# Reading a nanobody interface on cytochrome c

Our target is a bacterial cytochrome c, and our site lies on its helices.

The target sequence: MSKHFPITLSLLACTLLLGACSDAAKDTHPQQLVSQRVAIFKKMTQTLEPLGLVARGHKDYVKPVFVEGAQALKDLSGQPWAFFTADGNYPPTRAKPEAWSQAAEFKQAQDSYLANVDKLVAVAGSADLPSISAAVNDVEKSCKSCHQQFRNER

The starting nanobody: QVQLAETGGGLVQPGGARTLSCAASESISSLLSMGWYRQAPGKPRELVAEIFKKGLTIYGDSLKGRFTISRDNAANTVNLQMNNLAPEDTALYYCNAQRYRSGRLTNYWGQGTQVTVSS

Co-folded model of the target and the binder:
């Protein structure tokens, strides 16, 4: 299930030209706010995936690799929020209008997610697999919780 | 800044294999990560694979386990082994490197190498 949008360098090739014939998949905004945050969120998911495999016992825990993955997720997790400016609610966004109209609740969901990522980083090197698995699960739950409140279903 | 040079592209028959290589102008041990992206005509650029300094690997959704990324510190290269290639893998393949410094993530890109899987 590999049908997807540009995730990593969406700005250059995925600017999809400021064309006269836009469809819902093209980001025609001059700063490409939707494309930029979508690419960052996709990278966050791809970075979390191998950590999730470790948490579920489908991949071996290797301390330096797992610590690197947790830190990579933390480094990404601060980045998408700059692209939720006041003019950032436009097609093809999947963000609900509530991300702007309920800004305090959106910030709380963001802060809860970021706190869970910090906890994951803090335990990532412990080699205590139950604690590591719990921390990964908490990150995954906060992704889902934020999505249920602030992201349109496909 | 960081210059990236891709090699290994070209024509390949369906079911075939190919290895792409990317050389960096700096030691790859100083970079946060290196990886490969691809772009087919009319489609957005997508992640193929990325390898981080300590060995974390991540892969794009579309690869079905057919691709493997590896790092050769002695050769200062990052390599992408592509197996069981299909026409859908036809794309321009870009090497990417990331540096993280002082809270900023900087991306560097190669010029790309074309892989064409003829039907």

We number each chain sequentially, without an antibody numbering scheme. The structures are computed, so take every effect on binding as a prediction rather than a measurement.

The site runs from target Lys42 to Gln79 in separate stretches, mixing charged and nonpolar residues. The binder meets it mostly through CDR2. We compare each design with its parent, the best design so far.

## Design 1: Leu56→Ile

Under Leu56→Ile, predicted affinity drops sharply. In the parent, this CDR2 leucine rests against target Pro50, Val65, Glu68 and Gly69, and its backbone hydrogen-bonds to Glu68. With isoleucine, no reliable bound arrangement emerges. The two are equally large, so perhaps branching next to the backbone is the trouble. We keep leucine.

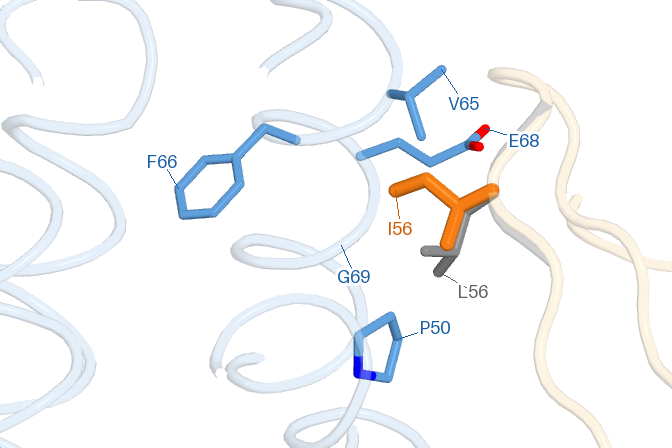
Leu56→Ile overlaid on the parent's pose near target Pro50, Val65 and Glu68, with the old side chain gray, the new one orange and target residues blue. Dashes in these pictures mark polar contacts in a single prediction; the discussion ignores those that don't recur across predictions.

## Design 2: Thr57→Leu

The Thr57→Leu variant is predicted to bind more avidly than the parent. In CDR2, threonine only grazes target Pro50, and leucine only grazes Pro50 and Lys59. But the pose shifts, moving binder Ile58 from target Lys43 to Thr47, so the benefit may be indirect. This becomes our parent.

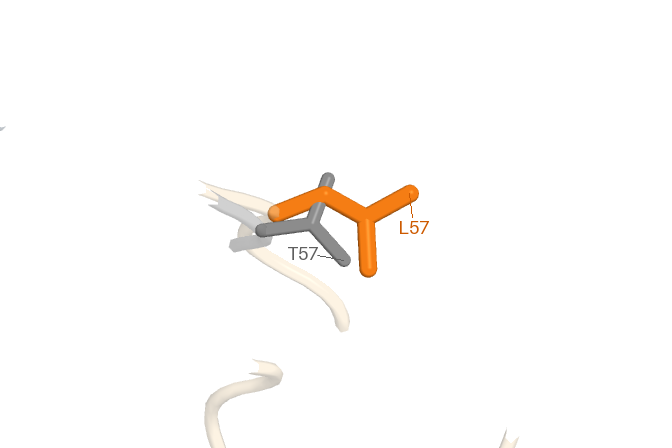
Thr57→Leu, with no target residue near enough to draw.

## Design 3: Leu56→Phe

With Leu56→Phe, the modeled grip is much tighter. Phenylalanine keeps leucine's contacts and also reaches target Thr47 and Leu51, while binder Leu47 in the framework settles against target Lys43. The flat ring plausibly fills this largely nonpolar hollow more completely. We carry it forward alongside Leu57.

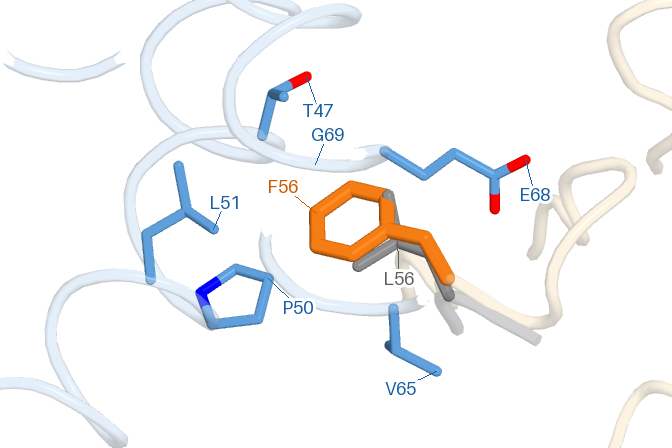
Leu56→Phe among target Thr47, Pro50, Leu51, Val65, Glu68 and Gly69.

## Design 4: Glu50→Tyr

Under Glu50→Tyr, computed affinity moves downward. This CDR2 glutamate forms a salt bridge with target Lys43, which neutral tyrosine merely brushes. Binder Leu47 loses that lysine too. The charge pair seems worth having, and glutamate stays.

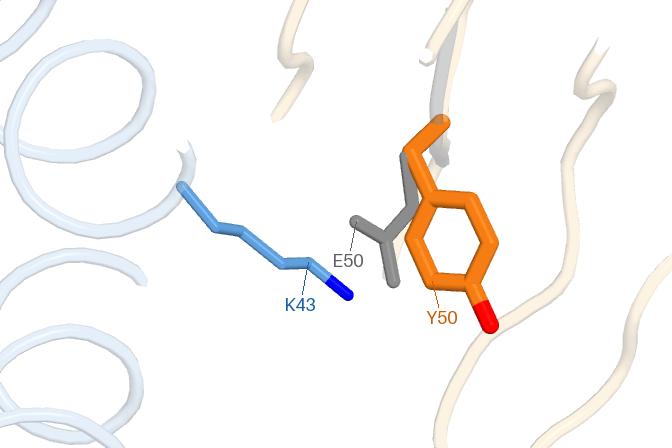
Glu50→Tyr beside target Lys43.

## Design 5: Gly55→Phe

The Gly55→Phe variant is expected to bind far less avidly than the parent. Glycine's backbone hydrogen-bonds to target Glu68, whereas the variant cannot be placed convincingly. This bit of CDR2 may need glycine's backbone freedom, or may lack room for a ring. We keep glycine.

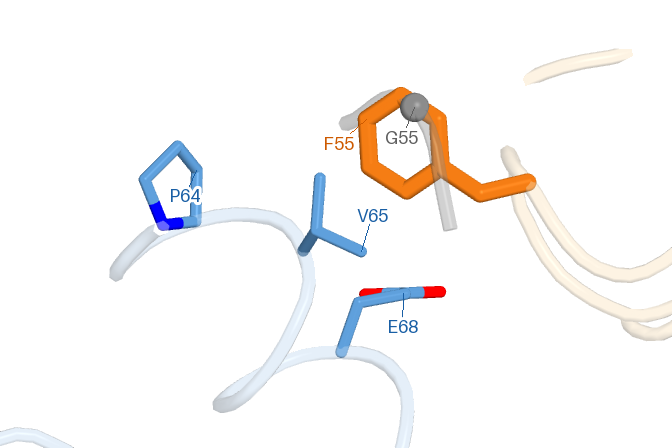
Gly55→Phe near target Pro64, Val65 and Glu68.

## Design 6: Phe56→Tyr

The Phe56→Tyr variant's predicted grip is about as tight as before. Tyrosine keeps most of the ring's packing, losing that against target Thr47, and hydrogen-bonds to the backbone of Thr47 and Leu51. Binder Ile58 trades target Gln46 and Thr47 for Lys43 and Pro50, and binder Lys64 gains a salt bridge to target Glu49. The new bonds may just repay the cost of burying a hydroxyl. Phenylalanine stays.

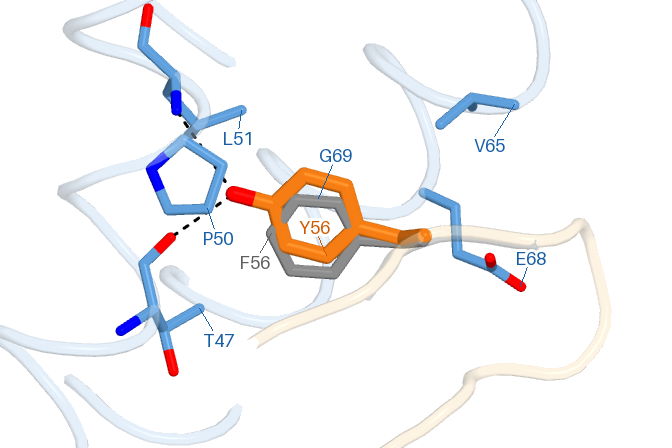
Phe56→Tyr among target Thr47, Pro50, Leu51 and Glu68.

## Design 7: Phe56→Trp

Under Phe56→Trp, modeled affinity falls steeply. Tryptophan loses target Thr47 but keeps the other contacts, which hardly explains so large a drop. My guess is that the double ring fits the hollow awkwardly. The parent stands.

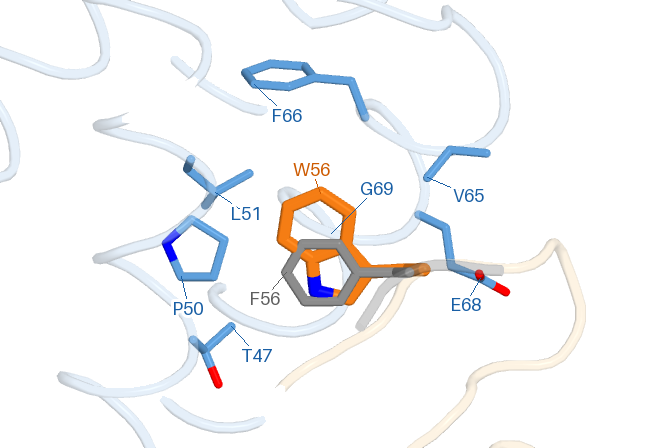
Phe56→Trp among target Thr47, Pro50, Leu51, Val65 and Glu68.

## Design 8: Ile58→Val

The Ile58→Val variant is predicted to bind about as well as the parent. Both side chains lie against target Gln46 and Thr47, so the extra carbon at this CDR2 position apparently adds little. We stay with isoleucine.

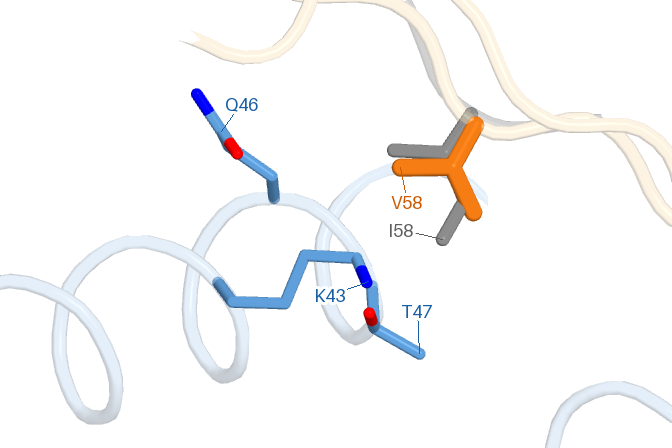
Ile58→Val beside target Lys43, Gln46 and Thr47.

## Design 9: Tyr100→Leu

With Tyr100→Leu, the computed grip is essentially unchanged. This CDR3 tyrosine leans on target Asp75, while leucine makes no lasting contact. So we have a visible contact that seems to contribute little. Tyrosine remains.

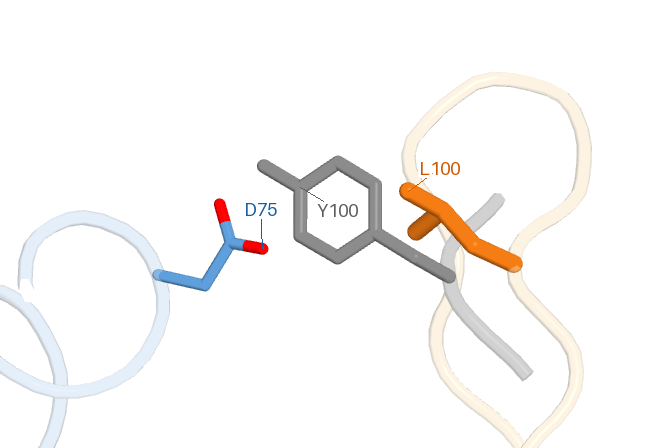
Tyr100→Leu near target Asp75.

## Design 10: Phe56→Gln

Under Phe56→Gln, predicted affinity plunges. Where the ring nestles between target Pro50, Leu51 and Val65, glutamine gives no dependable model of the complex. A flexible, polar amide is probably a poor match for these greasy neighbors. We discard it.

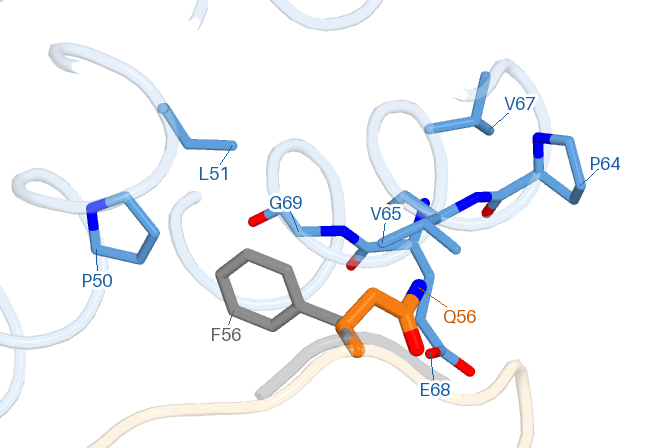
Phe56→Gln overlaid on the parent's pose near target Pro50, Leu51, Val65 and Glu68.

## Design 11: Lys53→Tyr

The Lys53→Tyr variant is expected to bind about as avidly as the parent. This CDR2 position hydrogen-bonds to target Glu68 through its backbone, which tyrosine does equally well. Binder Leu47 loses touch with target Gln46, at no evident cost. We leave lysine in place.

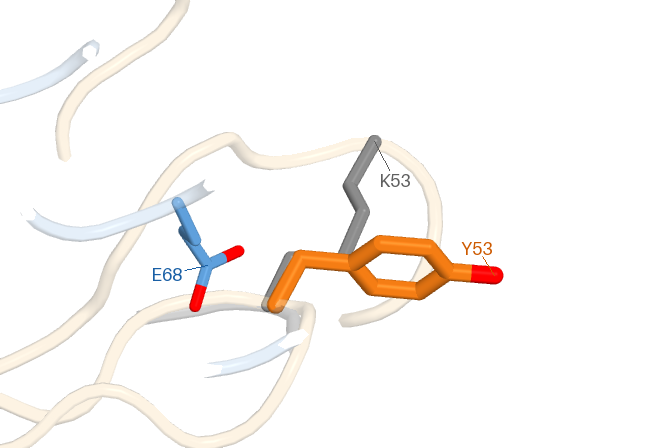
Lys53→Tyr beside target Glu68.

## Design 12: Leu32→Gly

The Leu32→Gly variant's modeled grip is no tighter or looser to speak of. This CDR1 leucine only skims target Asp75, and glycine has no persistent contact, so there is presumably little to lose. Our parent is unchanged.

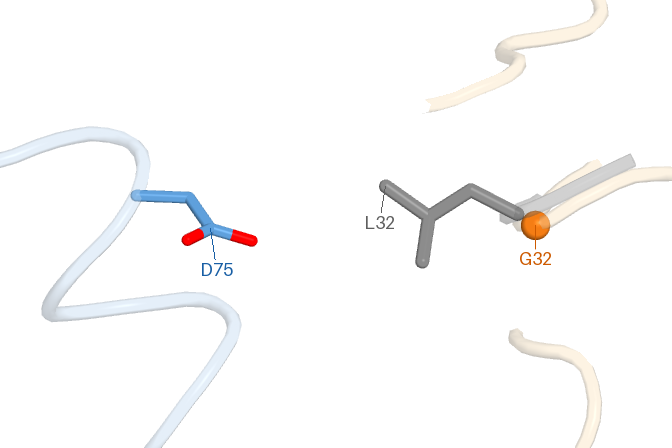
Leu32→Gly near target Asp75.

## Design 13: Phe52→Leu

Under Phe52→Leu, computed affinity moves far downward. The CDR2 ring sits against target Glu68 and Ala72, but leucine meets Lys43 instead, and the pose shifts. Binder Lys54 gains contact with target Gln71 and Asp75, including a salt bridge to the latter. Meanwhile, binder Tyr37 loses its hydrogen bond to target Lys43, and binder Leu47 leaves Lys43 and Gln46. The ring appears to hold the binder in register, so we keep it.

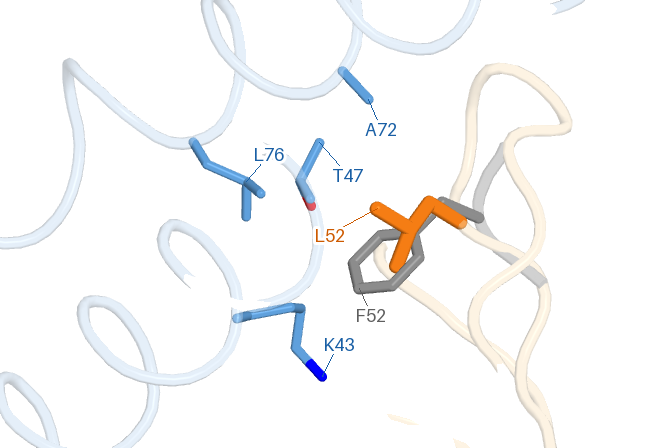
Phe52→Leu, with the parent overlaid on the new pose, near target Lys43, Thr47, Ala72 and Leu76.

## Design 14: Phe56→Thr

The Phe56→Thr variant is predicted to bind far less avidly than the parent. The ring's broad contact gives way to an uncertain placement of the binder. Threonine is small, polar and branched next to the backbone, and any of these could hurt. Phenylalanine stays.

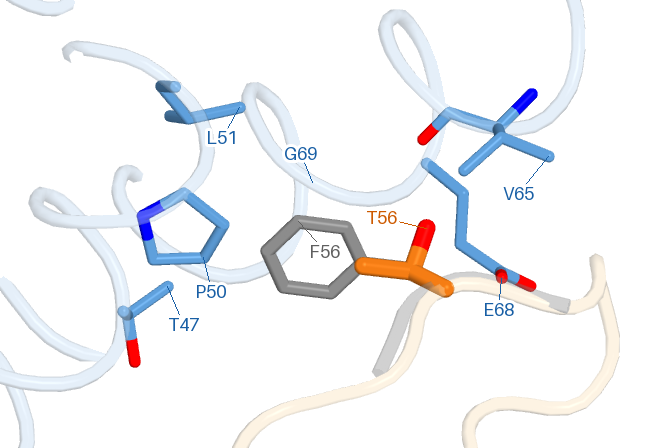
Phe56→Thr overlaid on the parent's pose near target Thr47, Pro50, Leu51 and Val65.

## Design 15: Phe56→Met

With Phe56→Met, the expected grip is looser. Methionine keeps target Pro50, Val65, Glu68 and Gly69, along with the backbone hydrogen bond, but misses Thr47 and Leu51. That is leucine's old footprint, suggesting that a nonpolar chain serves here but fills less than the ring. The parent stands.

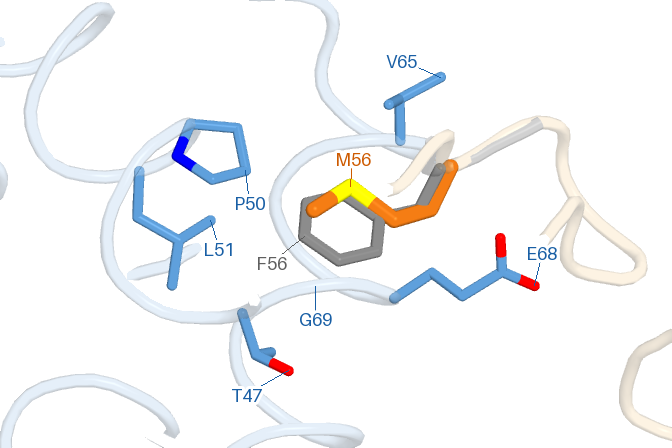
Phe56→Met among target Thr47, Pro50, Leu51, Val65 and Glu68.

## Design 16: Phe56→Ile

Under Phe56→Ile, predicted affinity drops sharply. The ring's contacts are again replaced by no trustworthy pose, just as when isoleucine replaced leucine. Being hydrophobic is apparently not enough, and we retain phenylalanine.

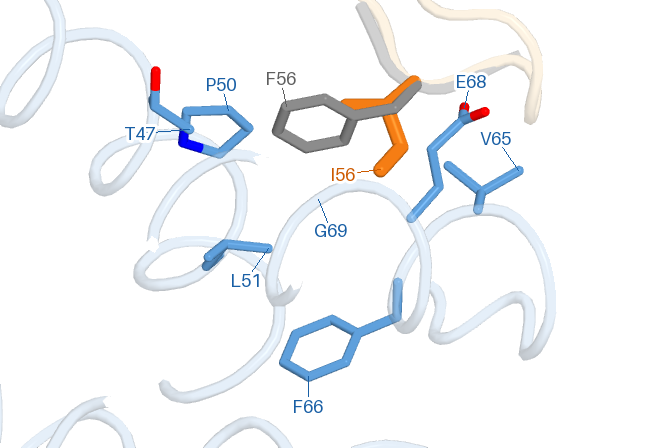
Phe56→Ile overlaid on the parent's pose near target Thr47, Pro50, Leu51 and Val65.

## What this target wants

Our best design overall is Design 3, carrying Thr57→Leu + Leu56→Phe. It is predicted to bind far better than the start, with a confidently modeled interface.

Its sequence: QVQLAETGGGLVQPGGARTLSCAASESISSLLSMGWYRQAPGKPRELVAEIFKKGFLIYGDSLKGRFTISRDNAANTVNLQMNNLAPEDTALYYCNAQRYRSGRLTNYWGQGTQVTVSS

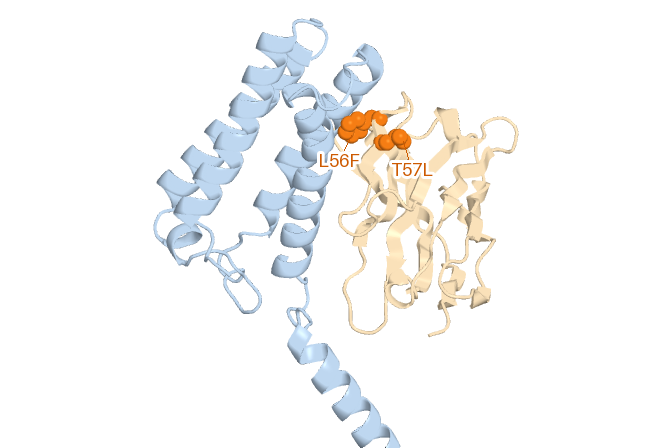
The final complex, with the target pale blue, the binder pale orange and the mutated side chains Phe56 and Leu57 as orange spheres.

So what do the predictions favor? They put CDR2 at the center. Binder position 56 wants a single aromatic ring, phenylalanine or tyrosine, in the hollow around target Thr47, Pro50, Leu51 and Val65. Leucine and methionine are second choices, while tryptophan, isoleucine, threonine and glutamine are ones to avoid.

Around that ring, the models favor keeping binder Phe52 against target Glu68 and Ala72, and binder Glu50 paired with target Lys43, where framework Tyr37 and Leu47 also gather. Preserve the backbone hydrogen bonds from binder positions 53 through 56 to target Glu68, and avoid bulk at Gly55. Leucine is preferred to threonine at 57, though the reason is unclear.

Binder positions 32, 53, 58 and 100 each tolerate the one substitution tried. The modeled interface seems to depend most on well-fitted rings at 52 and 56, an undisturbed CDR2 backbone, and a negative charge facing target Lys43.